# Antibody Fv design against an Rrf2 family transcriptional regulator

The target is an Rrf2 family transcriptional regulator from Bacteroidota.

Target sequence: MLSNTCKYAIRALIYLGRFSDGKGTKIGIKKISSELDIPTPFLGKILQNLVKQKVLVSTKGPNGGFGLGKPKDEISLYDIVSIIDGEDFFKNCLISMEPCSTHHEQGQPCPVHKSFSEVREKLYKFYCETTLATVIDDMEGHEDLIKM

Starting Fv, numbered sequentially along each chain: VH: QVQLVQSGGEVKKPGASVKVSCKASGYTDPRDIYSWVRQAPGQGLEWMGWITPFLEYANYEQKFQGRVTMTTDTSTGTAYMELRSLTSDDTAVYYCARSNYSPGSKNQGRVFPVWGQGTTVTVSS VL: DIQLTQSPDSLAVSLGERATINCKSSQSLYDSLLKRDMLAWYQQKPGQPPKLLIYWASNRYSGVPDRFSGSGSGTDFTLTISSLQAEDVAVYYCQQIYDDSYTFGGGTKVDIK

Co-folded model of the target and the binder:
Amino acid sequence: MLSNTCKYAIRALIYLGRFSDGKGTKIGIKKISSELDIPTPFLGKILQNLVKQKVLVSTKGPNGGFGLGKPKDEISLYDIVSIIDGEDFFKNCLISMEPCSTHHEQGQPCPVHKSFSEVREKLYKFYCETTLATVIDDMEGHEDLIKM
Amino acid sequence: QVQLVQSGGEVKKPGASVKVSCKASGYTDPRDIYSWVRQAPGQGLEWMGWITPFLEYANYEQKFQGRVTMTTDTSTGTAYMELRSLTSDDTAVYYCARSNYSPGSKNQGRVFPVWGQGTTVTVSS
Amino acid sequence: DIQLTQSPDSLAVSLGERATINCKSSQSLYDSLLKRDMLAWYQQKPGQPPKLLIYWASNRYSGVPDRFSGSGSGTDFTLTISSLQAEDVAVYYCQQIYDDSYTFGGGTKVDIK
Repeated sequence: MLSNTCKYAIRALIYLGRFSDGKGTKIGIKKISSELDIPTPFLGKILQNLVKQKVLVSTKGPNGGFGLGKPKDEISLYDIVSIIDGEDFFKNCLISMEPCSTHHEQGQPCPVHKSFSEVREKLYKFYCETTLATVIDDMEGHEDLIKM
Repeated sequence: QVQLVQSGGEVKKPGASVKVSCKASGYTDPRDIYSWVRQAPGQGLEWMGWITPFLEYANYEQKFQGRVTMTTDTSTGTAYMELRSLTSDDTAVYYCARSNYSPGSKNQGRVFPVWGQGTTVTVSS
Repeated sequence: DIQLTQSPDSLAVSLGERATINCKSSQSLYDSLLKRDMLAWYQQKPGQPPKLLIYWASNRYSGVPDRFSGSGSGTDFTLTISSLQAEDVAVYYCQQIYDDSYTFGGGTKVDIK
């Protein structure tokens, strides 16, 4: 399951991708916080982490703000999730209290393991192949959903 | 630029196994997948399977299920394909190919622009 | 399983003329999430590995000459060489990348008439 932090990061990136004009226009944190109904201190931590990872860029000063650091079709959902929740998000076993690799080494995986491995591969592929541009295009005409 | 260098050709007897290696040189991304494709003399391309190194997950074409094992060694950047219970019908050139996924670029993950030179496997009694 | 049928099996075309290669899929290759037709085209010359030409039915891969183009959607796809050159003598393969089985068509041999 995506963390709440990751959901907020995706919502912020969708907003910035829709309203950044590609000419370096930046949007201030108070405006982003207000439009998305995300507390400014929490949003600030998320946005600075994305700046550190070069997904976003920021500009200091009273007219500063945040914008995309890469083209929106070069930011995958995998990139966002790996930054916020880590790569282990994609490797976790569904129902075992131990990593799936522990059960494989014993040569007797549980019945659910094979089916879950297929689902996990499909989810991984979805996250790798889906970009911020794809998500923004699907949001056309549904812009109020980001605020939820 | 990434290059894929495969192990040398092999001659095998029916019933034996062969293991072909495919070493990537240069920059690699763990999100790229490796595909194995073979080509019998005078025939077309036959897809055998793919492996995702990041998840260590392999998917095989049905006709090879149970006879093929695909693995990777991320420490050396090498992919492996092992084919067991060889028959003369397995005489072919075996290719590895790598997808094109890179951080910060368009995802082209199911597209295979990088190919190894091929490994000739001859199965004769 | 998705089956790809290429036609013709071979064709001969005069230098500078148009070559047209067809690939028909047993089912639609359109991915409604990615909004792309999941088909690729490869060129293979004797003794060489395949070379990627076209991805997503119509996108030319980097470094591929402009005379190569892909078109079509759903189940019917076409590779066109607008002005055949001597170096274009090869076998051409379509590949579906829609499902988990990345299968190839049977190939089309292109020769100079």

All structures and outcomes here are computed rather than measured, and real binding may differ.

## VH CDR-H2 and CDR-H3

VH Y57→E may render the binder far less potent than the starting design, according to the prediction. In CDR-H2, the tyrosine lies against target S117, E118 and E121. The variant cannot be placed reliably, so its contacts are unknown, but it plausibly suffers from losing the ring and bringing a negative charge toward the target's glutamates.

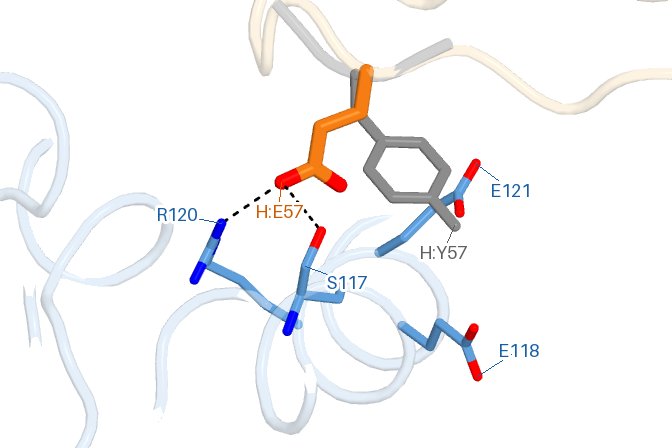
VH Y57→E, with the old side chain in gray, the new one in orange, and target S117, E118, R120 and E121 in blue. In every panel, a dashed line is a polar contact in that particular model; the description keeps to bonds found in a majority of the models.

In a word, the predicted effect of VH T52→V is neutral. This CDR-H2 threonine hydrogen-bonds to target E121 and rests against both E121 and Y124. Valine, similar in size but lacking the hydroxyl, keeps only the Y124 contact. VL D100 gains a salt bridge to target K125 but also approaches the like-charged E121. The starting design remains the current lead.

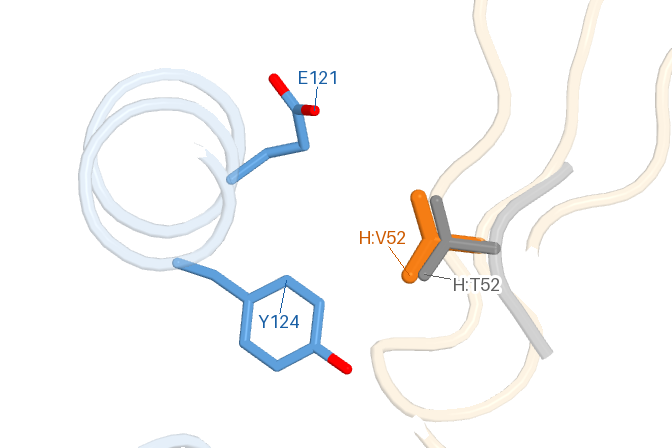
VH T52→V beside target E121 and Y124.

Should the binder carry VH S105→E, its affinity is expected to hold about steady. This CDR-H3 serine only grazes target E74, and glutamate finds no lasting partner. Nearby, VH G104 gains a backbone hydrogen bond with target D73 while VH K106 loses its packing and salt bridge there, changes that may offset each other.

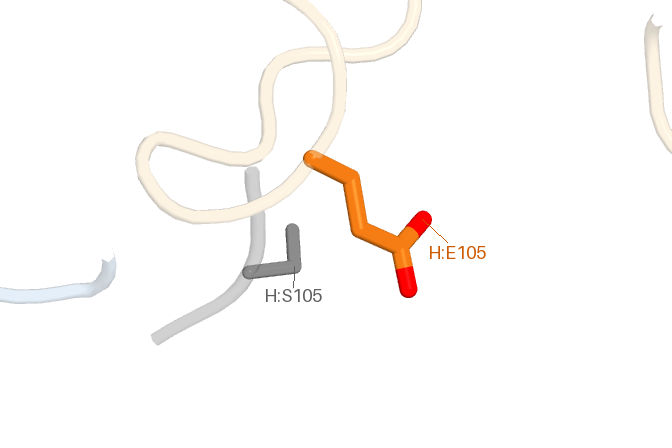
VH S105→E, with the old binder laid onto the new pose and no target residue close enough to draw.

Variant VH R110→G behaves as a compromised binder in the model. The CDR-H3 arginine forms a salt bridge with target E129, which glycine cannot replace. VH K106 also lets go of target D73, while VH P103 settles against target E74. The D73 contacts were lost without penalty in the previous variant, so the missing arginine is the likelier cause.

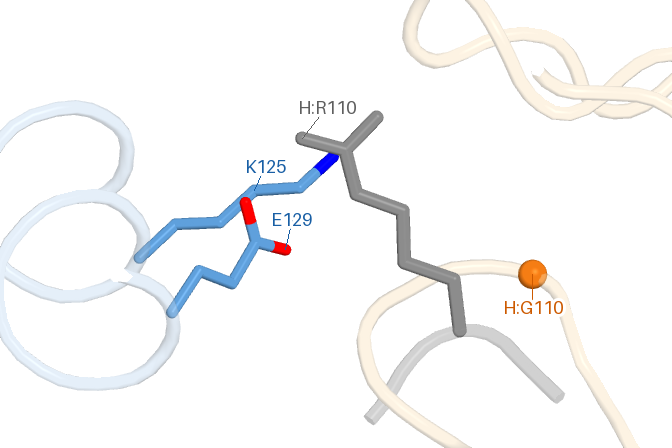
VH R110→G near target K125 and E129.

## VL CDR-L1 and the VH loops

The VL L34→F substitution is predicted to be roughly neutral for affinity. Leucine in CDR-L1 sits against target E129, and phenylalanine keeps that contact while also reaching T134. There appears to be room for a larger hydrophobic group, but no clear reward for it.

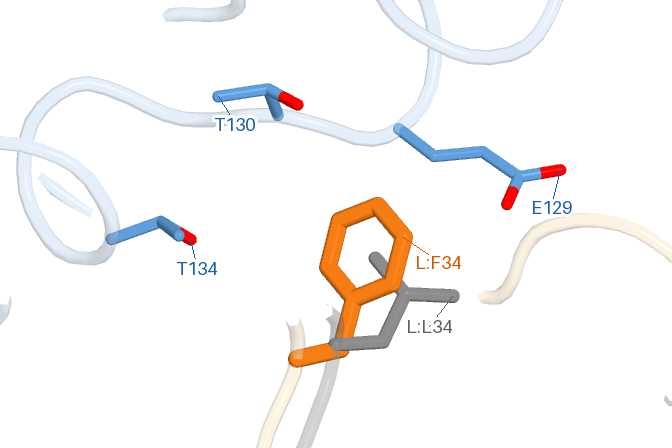
VL L34→F with target E129, T130 and T134.

VH F54→Y may leave the binder about as potent as the current lead, the model suggests. The CDR-H2 phenylalanine nestles among target E87, F90, K91 and Y124. Tyrosine preserves this packing and adds hydrogen bonds to the backbone of E87 and F90. These may only repay the cost of taking its hydroxyl out of water.

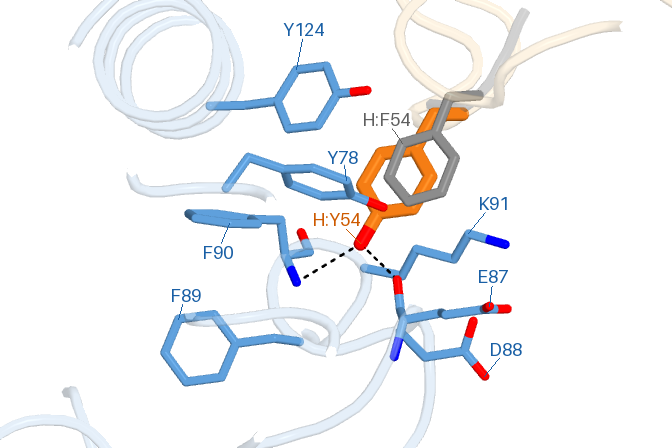
VH F54→Y among target residues including E87, F90, K91 and Y124.

Summed up in a word, the prediction for VH F54→G is worse. Without the ring, the packing against target E87, F90, K91 and Y124 shrinks to a faint touch on K91. Together with the tolerated tyrosine, this suggests that the patch needs a bulky side chain to cover it.

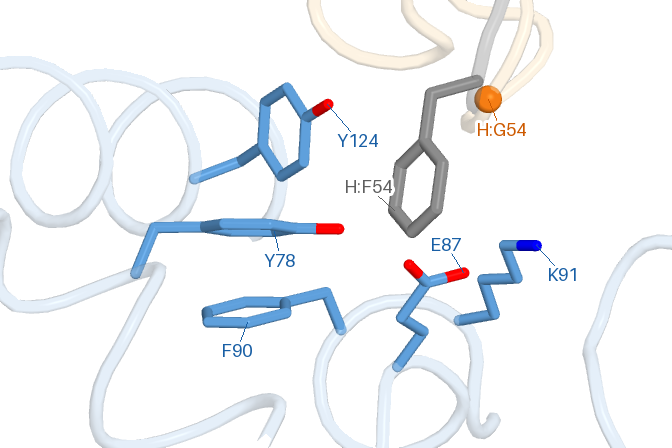
VH F54→G with target Y78, E87, F90, K91 and Y124.

Should the binder carry VH R110→H, its affinity is expected to fall. The model offers no dependable pose for this variant, so the explanation is tentative. Histidine is shorter than arginine and mostly uncharged at neutral pH, so, like glycine, it probably cannot sustain the salt bridge to target E129.

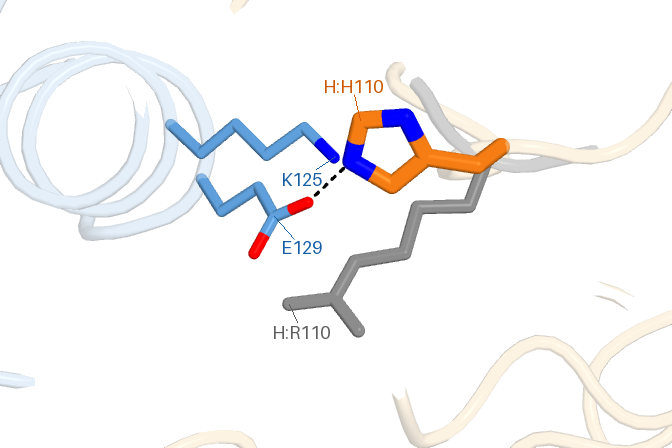
VH R110→H near target K125 and E129.

Variant VL L33→N is modelled as about equivalent to the current lead. Leucine and asparagine both lean on target F126 from CDR-L1, so this contact does not seem to demand a hydrophobic side chain. VL D100 again picks up a salt bridge to target K125. The starting design is still the current lead.

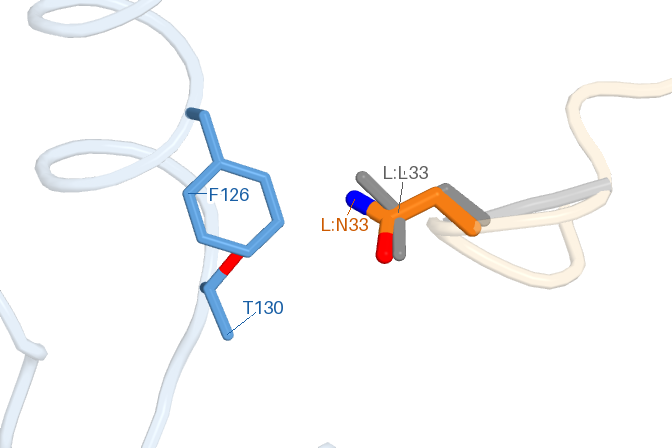
VL L33→N beside target F126 and T130.

The VH T52→N substitution enhances predicted affinity. Asparagine keeps the hydrogen bond to target E121 but gives up threonine's packing on E121 and Y124, and VH K106 stops packing against target D73. VL D100 gains the bridge to target K125, though neutral variants show that too. The amide may suit the E121 carboxylate better, but the contacts do not clearly explain the gain. This variant becomes the current lead.

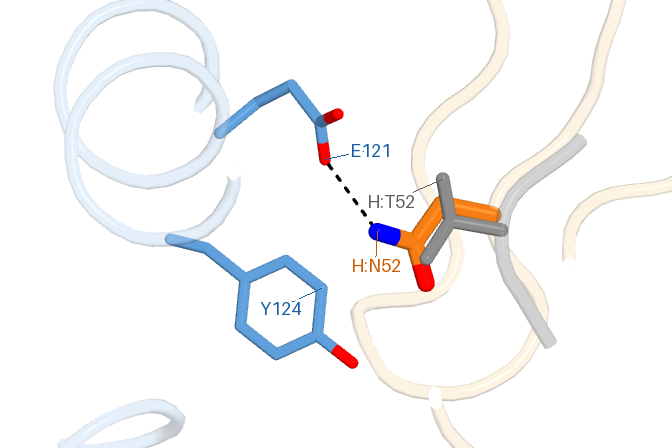
VH T52→N beside target E121 and Y124.

## VH CDR-H3 and VL CDR-L3

VH S105→P may render the binder more potent than the current lead, by the model's estimate. Serine only brushes target D73 in this background, whereas proline packs against it. Proline also restricts the backbone and may steady CDR-H3. The gain comes even though VL D100 moves near the like-charged target E118, and the substitution is carried forward with VH T52→N.

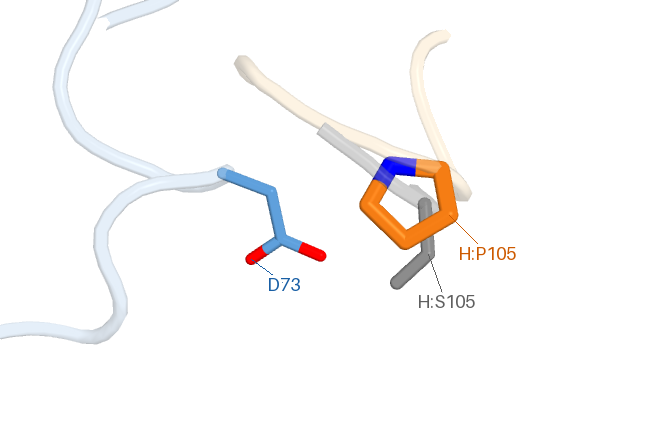
VH S105→P next to target D73.

The one-word forecast for VL Y102→W is worse. The CDR-L3 tyrosine hydrogen-bonds to target K125, while the bulkier tryptophan, which has no hydroxyl, makes no stable target contact. VL D100 loses its bridge to K125, and VH R110 switches its salt bridge from target E129 to E121. The cost probably comes from disturbing this polar network.

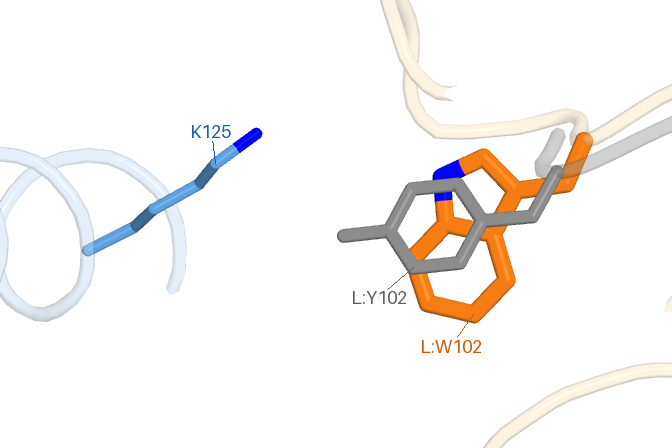
VL Y102→W next to target K125.

Should the binder carry VH G104→S, its affinity is expected to rise. Glycine's backbone hydrogen bond to target D73 disappears, and serine has no lasting target contact. VH P103 and P105 release target E74 and D73, respectively. Meanwhile, VH Y101 trades a hydrogen bond to the target C128 backbone for bonding and packing with E121, and the VH P30 backbone bonds to target Y124. Serine may therefore act indirectly, by reshaping CDR-H3. It joins the current lead.

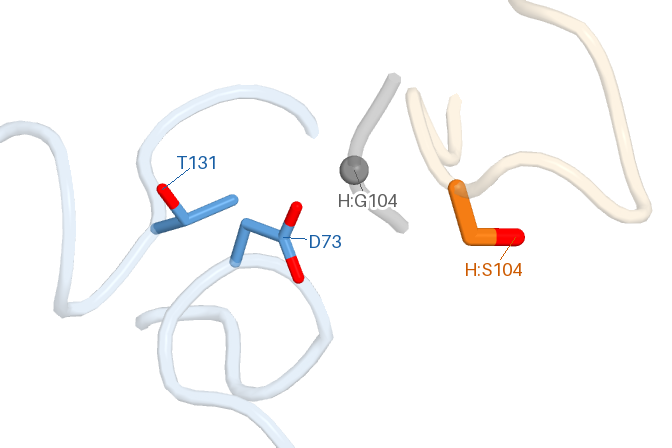
VH G104→S with target D73 and T131.

## The VH loops around target E121 and Y124

Variant VH Y57→N behaves as a severely compromised binder in the prediction. Asparagine hydrogen-bonds to target E121 but loses the ring's packing along S117, E118 and E121. VH Y101 also loses its hold on target E121 and Y124, and new contacts elsewhere do not compensate. Since both an uncharged and an acidic replacement fare badly, the broad aromatic surface is probably what matters.

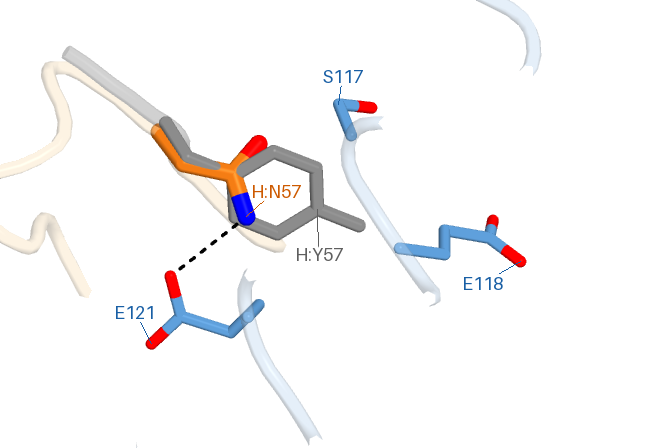
VH Y57→N alongside target S117, E118 and E121.

The VH P105→S substitution, which restores the original residue, reduces computed affinity. In the current lead proline merely skims target E74, and serine holds no target contact. VH K106 regains its bridge to target D73, but VH Y101 disengages from target E121 and Y124. Proline's value thus seems to lie more in loop shape than in direct packing.

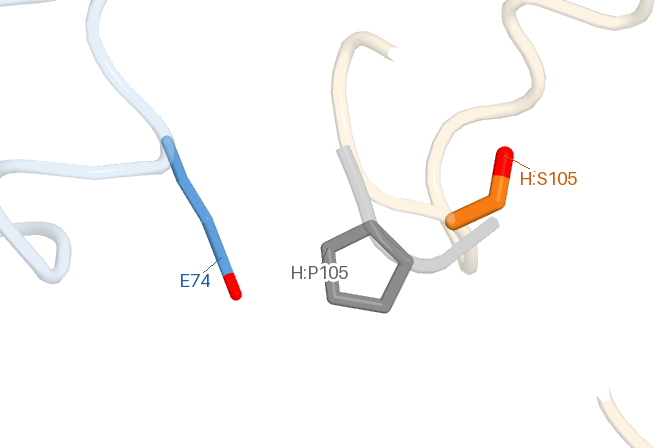
VH P105→S near target E74.

VH F112→M may leave predicted potency about equal to that of the current lead. Neither side chain at this CDR-H3 position makes a persistent target contact, and one large hydrophobic residue can apparently stand in for the other. Phenylalanine is retained.

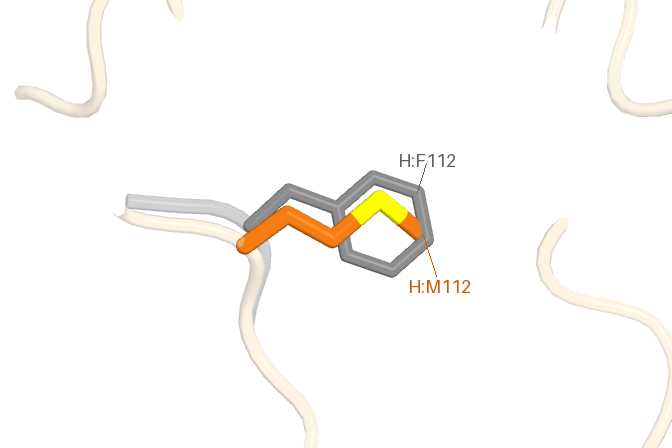
VH F112→M, with no target residue close enough to draw.

Put briefly, the prediction for VH F54→D is far worse. Aspartate forms a salt bridge with target K91 and a hydrogen bond with Y124, against which it still rests. However, the ring's packing on target E87 and K91 is lost, and VH L55 shifts from target K91 to F90. As with glycine, missing bulk is a likely cause, perhaps aggravated by a negative charge near E87.

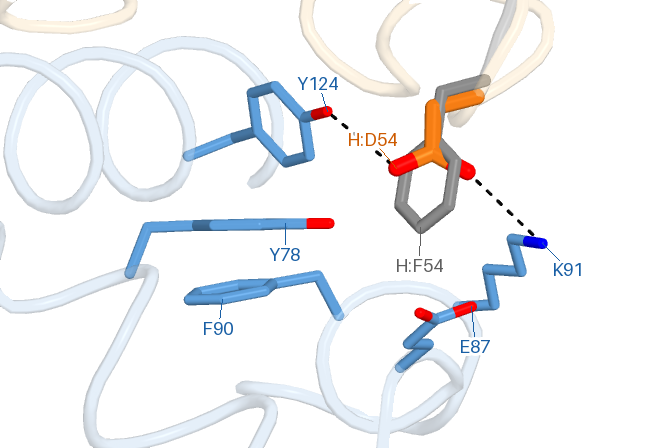
VH F54→D with target Y78, E87, F90, K91 and Y124.

## The whole interface

The best design carries VH T52→N + G104→S + S105→P. It is predicted to be far better than the starting design, with moderate confidence in its modelled interface.

Final Fv: VH: QVQLVQSGGEVKKPGASVKVSCKASGYTDPRDIYSWVRQAPGQGLEWMGWINPFLEYANYEQKFQGRVTMTTDTSTGTAYMELRSLTSDDTAVYYCARSNYSPSPKNQGRVFPVWGQGTTVTVSS VL: DIQLTQSPDSLAVSLGERATINCKSSQSLYDSLLKRDMLAWYQQKPGQPPKLLIYWASNRYSGVPDRFSGSGSGTDFTLTISSLQAEDVAVYYCQQIYDDSYTFGGGTKVDIK

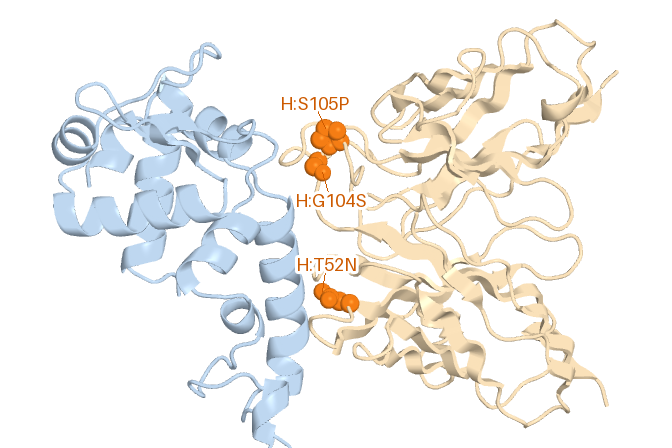
The final complex, with the target in pale blue, the binder in pale orange, and side chains that differ from the start as orange spheres.

The predictions favor aromatic CDR-H2 side chains against the target's helices: tyrosine at VH 57 along target S117, E118 and E121, and phenylalanine or tyrosine at VH 54 among target E87, K91 and Y124. They also favor asparagine at VH 52, which joins VH Y101 in hydrogen bonding to target E121. Serine at VH 104 and proline at VH 105 appear to help by shaping CDR-H3.

Among the other polar contacts, the model prefers arginine at VH 110 for target E129 and tyrosine at VL 102 for target K125. VL 33, VL 34 and VH 112 each tolerate the one alternative tried. The changes to avoid are losing the VH 110 arginine, putting tryptophan at VL 102 and, above all, exchanging the rings at VH 54 or VH 57 for smaller polar or acidic side chains, even ones that offer a new hydrogen bond or salt bridge.